# Reading the interface between a minibinder and a DUF1722 protein

The starting design is a helical minibinder of 67 residues, modelled against a DUF1722 domain-containing protein from Alkalihalobacterium. The target sequence may be just one domain of that protein.

Starting design: ELFSKKDIEEFYPPNDPDFDKAFKKINKAGKKLKSGKITKKEFVDILFDNGFIGKELVESLLKKVEQ

Target: MENVKHLKVARRVAERIWAVNKYEIMAKGYDQYKEISKSFRLLDSFTRIEAVYFQINEILNLPYKKGAVITTLEHIWGYFKKKATSEEKEAFFQALEKCKLLDCVSFDNFPPEVIQCRNVLGRLLDQYPDSYLQVSRFLHPERSWDEVTVRNRRFVWKNGIVFIHEAE

Folding the sequences together gives this model.
């Protein structure tokens, strides 16, 4: 691995990794989402890029908040609202209603009702492709949070430092 | 429109349900900045409040206002 030496490149990689994790962080809480968004306002040094890494890492280890998860599901549904059939809309909102009826207010792992609702969104994404959602960790939780591929180049954000992986 | 959708689609997904509302807001804010009705700080605050983050995006949009 080789350190990215240009501030502009490191900043753009951090912004792309943020974009991949945005909905995951939104599901942790709106306050958490807003705090990180503010940190990205002025990423004008490697020190600030390092600080944002640790902020994101800390937030990703928090439990999900039920209300934030529901809001995030509804937000992602908005990508499909104008394209979806009446049957697809009904399927999503039936699944969403089951999430709203959950007794727990926070959780470390998605309960079955949330997984079911996310699966409905996954099927919508298969039918109505969107490049932003296809890389979003909220819909693809097995992806590493601190890596991104940009123009066939793999970048890793590790311990606050952005690296480029050598080819293959 | 002062800004085009192509100016910002790299930084804000165009299929996001908030995109059109946010896009209209920043174009309106850009016109107000150009006419002197708001400050650069107020314009940048509007960008961040509507999800348009990133130093390169902010600089690009400010440059377009000044053209």
């Amino acid at each position: 691995m080789e350190n990215v030496k240009h501030l502009k490149v490191a900043r753009r990689v951090a912004e792309r990794i943020w974009a991949v994790n945005k909905y995951e962080i939104m599901a942790k809480g709106y306050d958490q989402y807003k705090e990180i968004s503010k940190s990205f306002r002025l990423l004008d040094s490697f020190t600030r890029i390092e600080a944002v890494y640790f902020q994101i890492n800390e937030i990703l280890n928090l439990p999900y908040k039920k209300g934030a998860v529901i809001t995030t599901l509804e937000h992602i549904w908005g990508y499909f609202k104008k394209k979806a059939t009446s049957e697809e809309k009904e399927a999503f909102f039936q699944a969403l209603e089951k999430c709203k009826l959950l007794d727990c207010v926070s959780f470390d792992n998605f309960p079955p009702e949330v997984i079911q609702c996310r699966n409905v969104l996954g099927r919508l994404l298969d039918q109505y492709p969107d490049s932003y959602l296809q890389v979003s960790r909220f819909l693809h939780p097995e992806r590493s949070w601190d890596e991104v591929t940009v123009r066939n180049r793999r970048f890793v954000w590790k311990n606050g430092i952005v690296f480029i992986h050598e080819a293959e | 429109e002062l800004f085009s959708k192509k100016d910002i689609e790299e930084f804000y997904p165009p299929n996001d349900p908030d995109f059109d509302k946010a896009f209209k807001k920043i174009n309106k804010a850009g016109k107000k900045l150009k006419s002197g009705k708001i400050t650069k700080k107020e314009f940048v605050d509007i960008l961040f409040d509507n999800g348009f983050i990133g130093k390169e995006l902010v600089e690009s949009l400010l440059k377009k206002v000044e053209q």

The binder loop running from P13 to P17 lies against target residues including H75, Y79 and Y132. Binder F48 and I53 sit over target W18, F40 and R41, while binder E10, D45 and E56 form salt bridges with basic side chains on the target's helices.

Every structure and outcome here comes from computer prediction, with nothing measured in a laboratory.

## E56P

What verdict would you give E56P for binding the target?

Prediction: Very unfavourable; expected binding drops sharply.

Binder E56, in helix 4, rests against target K8 and R12 and forms salt bridges with them. Proline removes the charge and constrains the backbone, and either could matter. The variant cannot be placed reliably on the target, and the starting design stays.

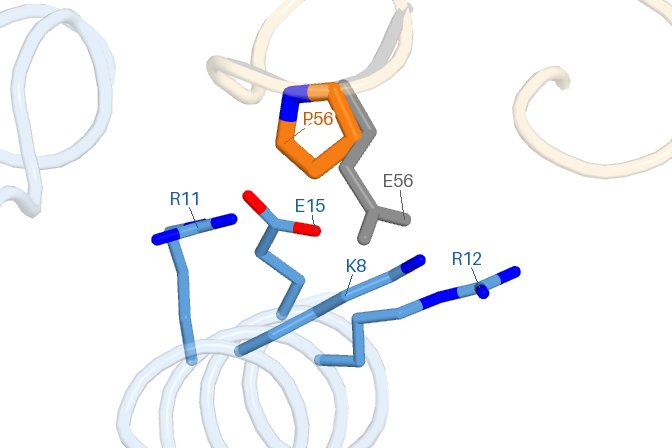
E56P is laid onto the earlier design's pose, with the old side chain in gray, the new one in orange, and target K8, R11, R12 and E15 in blue. Each close-up shows one of several predicted models, with close polar atoms joined by dashes; some don't hold up in repeat predictions, and the text doesn't count them.

## P17Y

Might P17Y make this a weaker or a stronger binder?

Prediction: A far weaker binder in the model.

Binder P17 nestles against target H75, G78 and Y79. With tyrosine there, no dependable arrangement emerges. A compact ring probably suits the close approach that glycine allows on the target helix, and proline may also hold the binder loop in shape. P17 is kept.

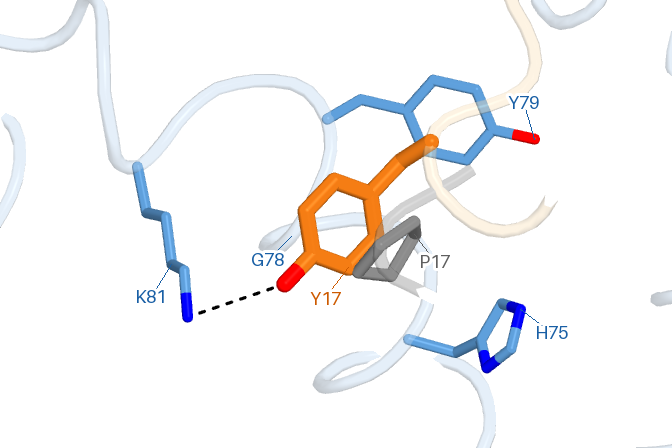
P17Y is shown with target H75, G78, Y79 and K81.

## F48Y

How does F48Y fare against the target compared with the best design so far?

Prediction: It fares about equally.

Binder F48, in helix 3, leans on target R41. Tyrosine keeps that contact and also reaches F40. Elsewhere, binder K55 gains a backbone hydrogen bond to target E15, and its charge no longer lies close to R11. These shifts bring no clear advantage, so F48 stays.

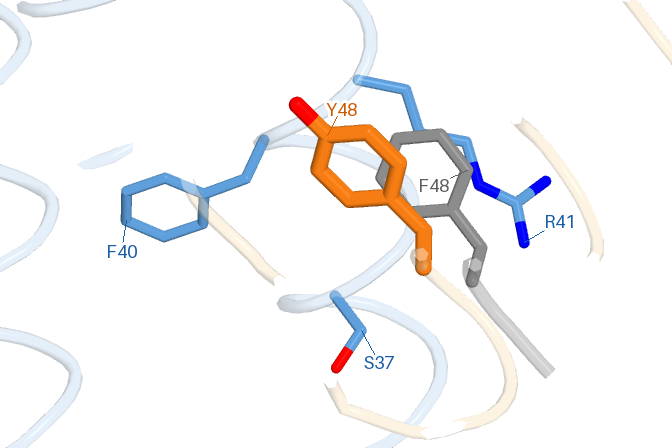
F48Y is shown with target S37, F40 and R41.

## E56I

What is your verdict on E56I?

Prediction: Unfavourable; modelled binding goes down.

Isoleucine cannot make the glutamate's salt bridges to target K8 and R12, and the variant's placement is uncertain. Since isoleucine lacks proline's backbone ring, the lost charge becomes a plausible common cause. The substitution is dropped.

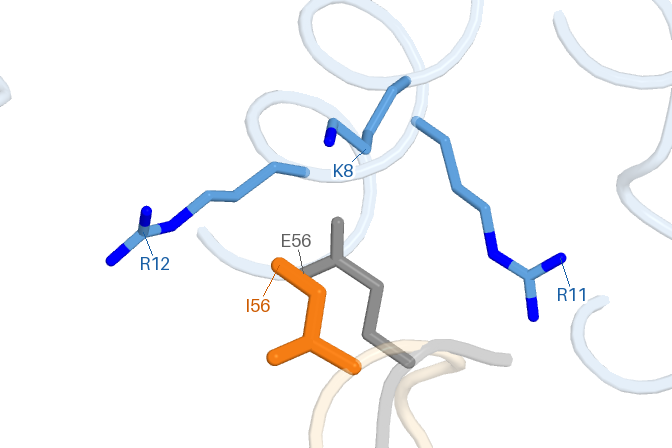
E56I is shown with target K8, R11 and R12.

## P13D

Would you expect P13D to weaken or strengthen binding?

Prediction: Computed binding is stronger.

Binder P13 lies against target Y79 and Y132. Aspartate keeps the Y132 contact, and the backbones of binder E9 and E10 gain hydrogen bonds to that tyrosine. There are apparent costs: D13 sits near the like charge of target D130, binder D16 no longer presses on H75, and binder E56 loses its salt bridge to K8.

Removing proline may let the end of helix 1 settle against Y132, outweighing those costs. P13D is carried forward.

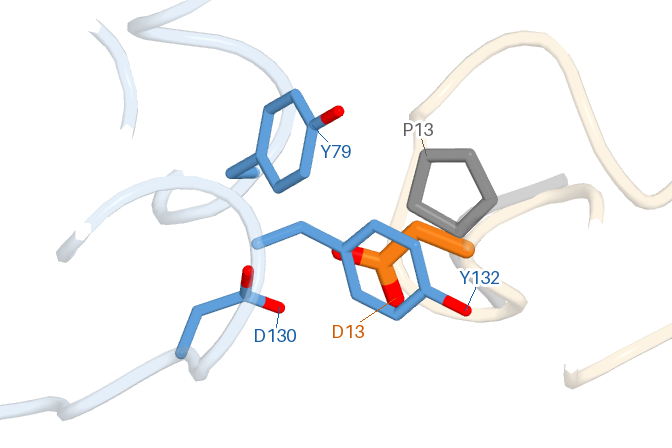
P13D is shown with target Y79, D130 and Y132.

## I53Y

How does I53Y compare with the best design so far, which now carries P13D?

Prediction: It does about as well.

In this design, binder loop residue I53 touches target F40. Tyrosine does too, and adds a hydrogen bond to W18. However, binder D18 loses contact with target H75, and binder D45 loses its salt bridge to R41. The gain and losses may cancel, and I53 stays.

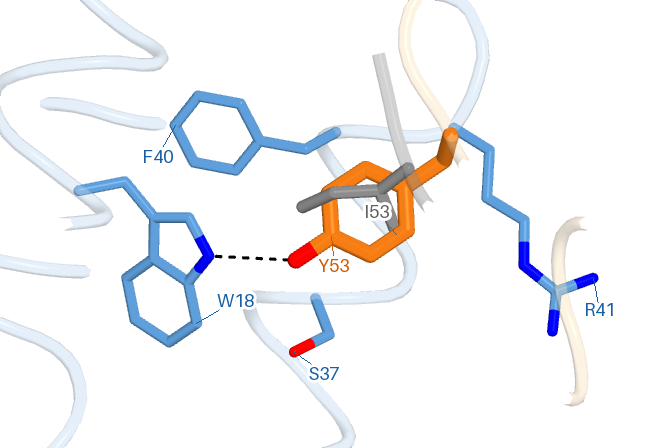
I53Y is shown with target W18, S37, F40 and R41.

## D45E

What verdict would you give D45E?

Prediction: Unfavourable; expected binding falls.

Binder D45, in helix 3, forms a salt bridge with target R41, whereas glutamate only grazes it. The charge is unchanged, so the extra methylene group probably carries the carboxylate out of position. D45 is kept.

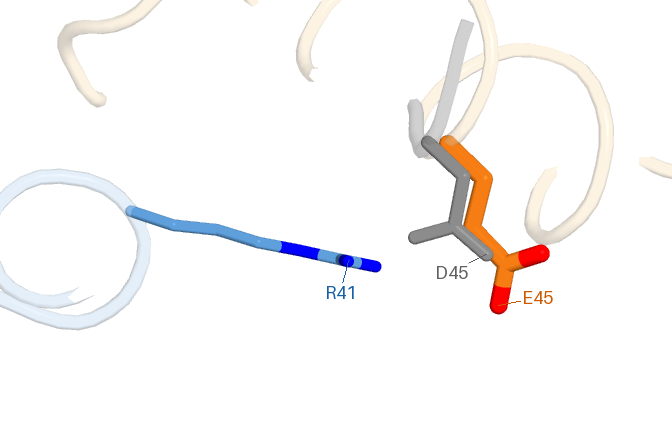
D45E is shown with target R41.

## D16E

Can you tell whether D16E makes a weaker or a stronger binder?

Prediction: A much weaker one, as modelled.

Binder D16 hydrogen-bonds to target Y23, H75 and Y79 and lies against Y79. With glutamate, the model finds no convincing fit. Hydrogen bonds depend on distance and angle, so this polar site probably cannot accommodate a longer acid. D16 stays.

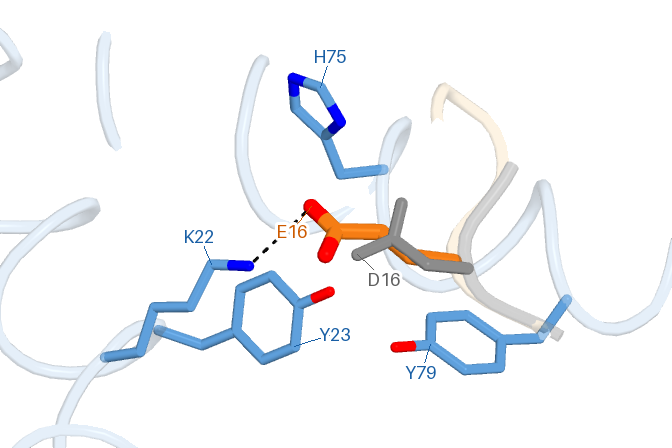
D16E is shown with target K22, Y23, H75 and Y79.

## P17L

How does P17L fare against the best design so far?

Prediction: It fares far worse.

Leucine offers target H75, G78 and Y79 a nonpolar surface, as proline does, yet the complex becomes uncertain. Taken with P17Y, this suggests that the loop depends on proline's small size or rigidity. P17 remains.

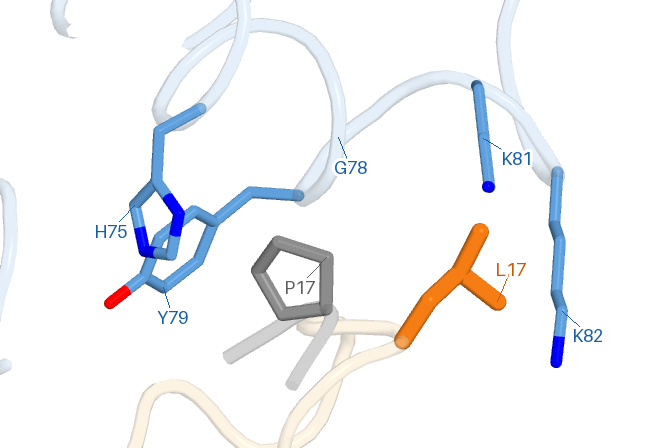
P17L is laid onto the earlier design's pose beside target H75, G78, Y79, K81 and K82.

## I8V

How would you judge I8V for binding the target?

Prediction: Favourable; computed binding goes up.

This substitution shortens a side chain in binder helix 1 by one carbon. Neither isoleucine nor valine makes lasting contact with the target, so the contacts do not explain the gain. I8V is carried forward, giving I8V/P13D.

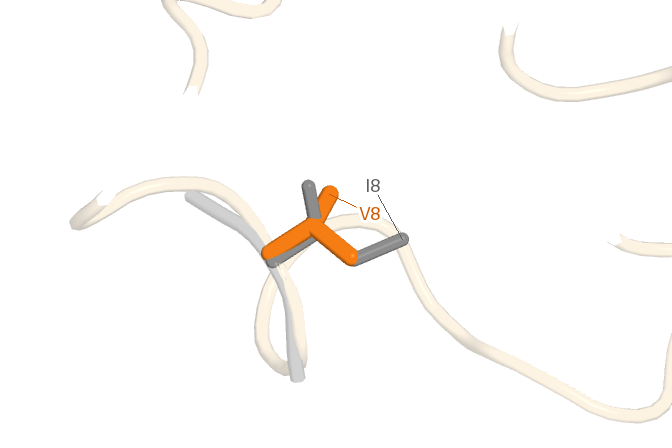
I8V is shown with no target residue near enough to draw.

## E56W

Might E56W make the binder weaker or stronger?

Prediction: Expected binding is far weaker.

In the best design so far, binder E56 touches target K8 and forms a salt bridge with R11, though it also lies near the acidic E15. Tryptophan merely brushes R12, and a new backbone hydrogen bond from binder F11 to target Y132 does not make up the difference. An uncharged residue again seems ill suited to this mostly basic surface. E56 stays.

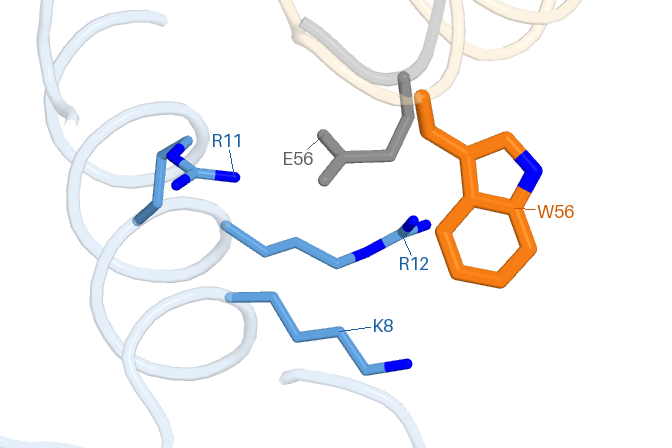
E56W is shown with target K8, R11 and R12.

## K55W

How does K55W fare compared with the best design so far?

Prediction: It fares better.

Binder K55, in helix 4, lies against target R11, bringing positive charges together. Tryptophan keeps the contact without the repulsion and also reaches R41. It hydrogen-bonds to the backbone of target F40, while its own backbone bonds to E15. Aromatic rings often sit well against arginine, which may help here.

Nearby, binder F48 gains contact with target F40, and binder I53 with W18. Binder E56 leaves target K8, R11 and E15 for a salt bridge with R151. K55W is carried forward, giving I8V/P13D/K55W.

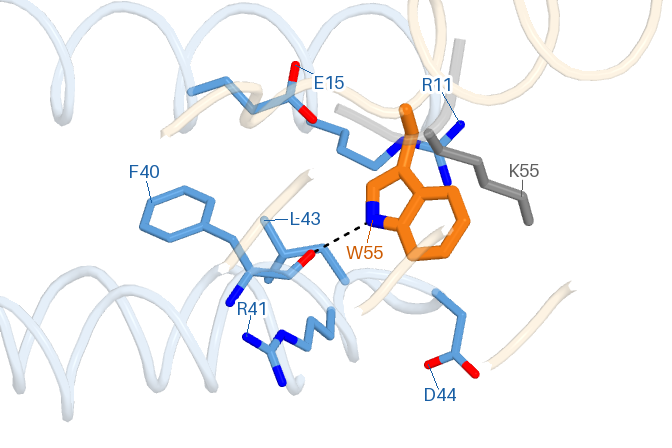
K55W is shown with target R11, E15, F40, R41, L43 and D44.

## E9M

What is your verdict on E9M?

Prediction: Neutral; modelled binding is about flat.

Binder E9, in helix 1, hydrogen-bonds to target Y132 through its backbone. Methionine does the same, which probably explains the tolerance. Binder E56 gains a salt bridge to target R12 without clear benefit, and E9 stays.

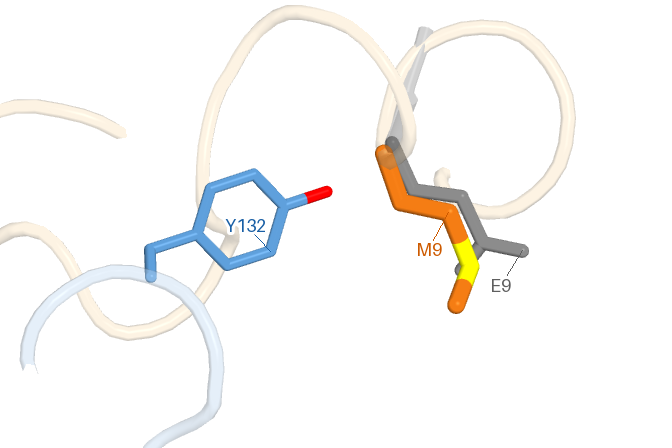
E9M is shown with target Y132.

## D16A

Would you expect a weaker or a stronger binder from D16A?

Prediction: A far weaker binder in the model.

Alanine's methyl group cannot make the aspartate's hydrogen bonds to target Y23, H75 and Y79, and no trustworthy placement results. With both a longer acid and a small nonpolar residue faring badly, the site appears to need aspartate's reach as well as its chemistry. D16 is kept.

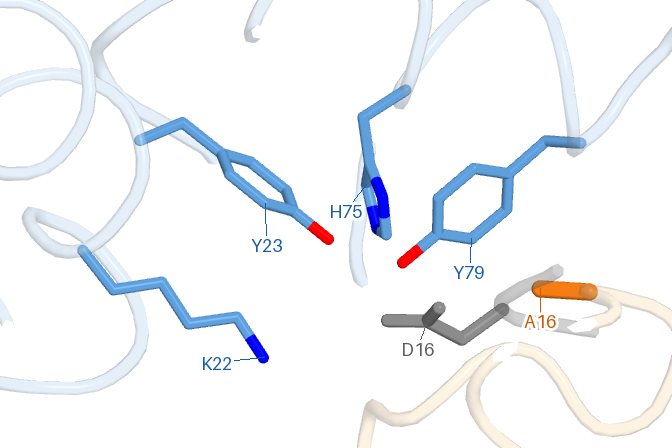
D16A is laid onto the earlier design's pose beside target K22, Y23, H75 and Y79.

## F11W

Could you describe how F11W compares with the best design so far?

Prediction: It comes out about level.

Binder F11, in helix 1, rests on target R12, and tryptophan does likewise. Either ring seems to serve. A salt bridge appears between binder E59 and target K8 with no evident gain, so F11 stays.

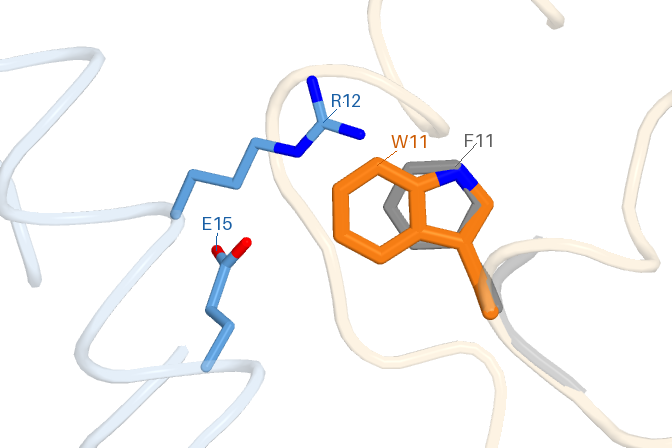
F11W is shown with target R12 and E15.

## E9R

What verdict would you give E9R?

Prediction: Neutral; expected binding hardly moves.

Even with its charge reversed, binder position 9 keeps the backbone hydrogen bond to target Y132, and binder E59 again pairs with K8. As with methionine, the side chain seems to matter little. The substitution is not adopted.

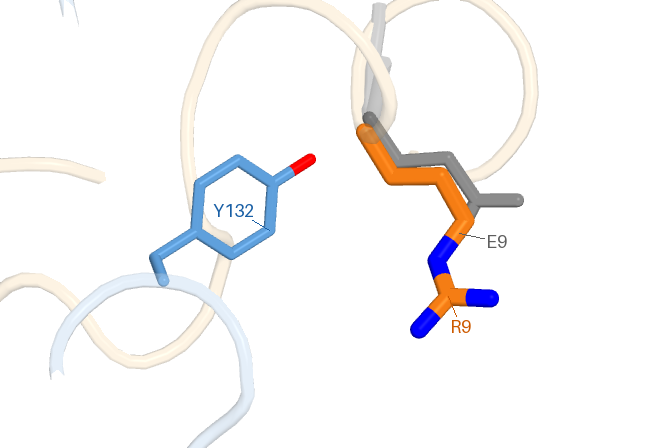
E9R is shown with target Y132.

## D13Y

Can you tell whether D13Y weakens or strengthens binding?

Prediction: Computed binding is much weaker.

Binder D13 now lies against target Y79 and Y132, near D130. Tyrosine removes that close pairing of like charges, keeps the Y132 contact and hydrogen-bonds to target R16, while binder E59 pairs with K8. But the Y79 contact goes, binder E9 and E10 lose their backbone hydrogen bonds to Y132, and E10 loses its salt bridge to target R12.

Those backbone bonds are the ones that arrive with P13D, so the bulky ring may dislodge the end of helix 1. D13 stays.

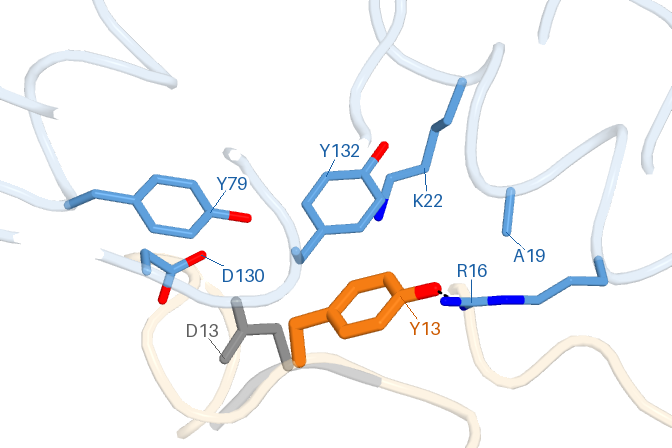
D13Y is shown with target R16, A19, K22, Y79, D130 and Y132.

## E56D

How does E56D fare against the best design so far?

Prediction: It fares about equally.

Binder E56 forms a salt bridge with target R151, while the shorter aspartate only skims R12. That particular bridge therefore seems dispensable. Negative charge near a basic surface may be enough, although the uncharged substitutions here all precede K55W, which limits the comparison. E56 is kept.

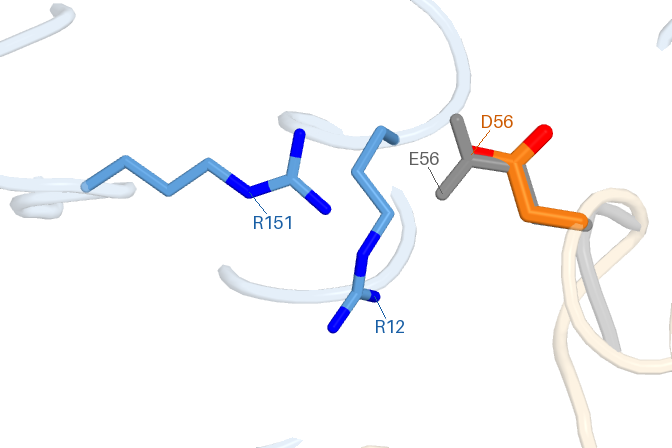
E56D is shown with target R12 and R151.

## The design carrying I8V/P13D/K55W

The best design overall is I8V/P13D/K55W. It is predicted to bind far better than the starting design, and its interface is modelled with confidence.

Final design: ELFSKKDVEEFYDPNDPDFDKAFKKINKAGKKLKSGKITKKEFVDILFDNGFIGWELVESLLKKVEQ

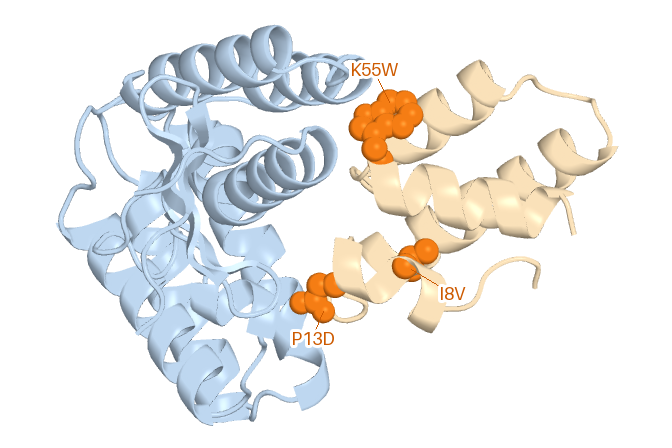
The whole final complex shows the target in pale blue and the binder in pale orange, with the I8V/P13D/K55W side chains as orange spheres.

## What this target wants from a binder

The predictions favour a closely fitted loop against target Y23, H75, G78 and Y79, with aspartate at binder position 16 and proline at 17. They disfavour lengthening or removing that acid, or replacing the proline with something larger. At position 13 they prefer aspartate to proline and especially to tyrosine, apparently because it lets the helix 1 backbone bond to target Y132.

Around target R11, F40 and R41, they favour tryptophan over lysine at binder position 55 and aspartate over glutamate at 45. Phenylalanine or tyrosine serves at 48, and isoleucine or tyrosine at 53. At 56 either acid is acceptable, while proline, isoleucine and tryptophan are best avoided.

In helix 1, binder E10 forms salt bridges with target arginines, though no variant tests it. Position 11 accepts either aromatic residue tried, and position 9, which makes contact through its backbone, tolerates very different side chains. The predictions also favour valine over isoleucine at position 8, for reasons the contacts do not reveal.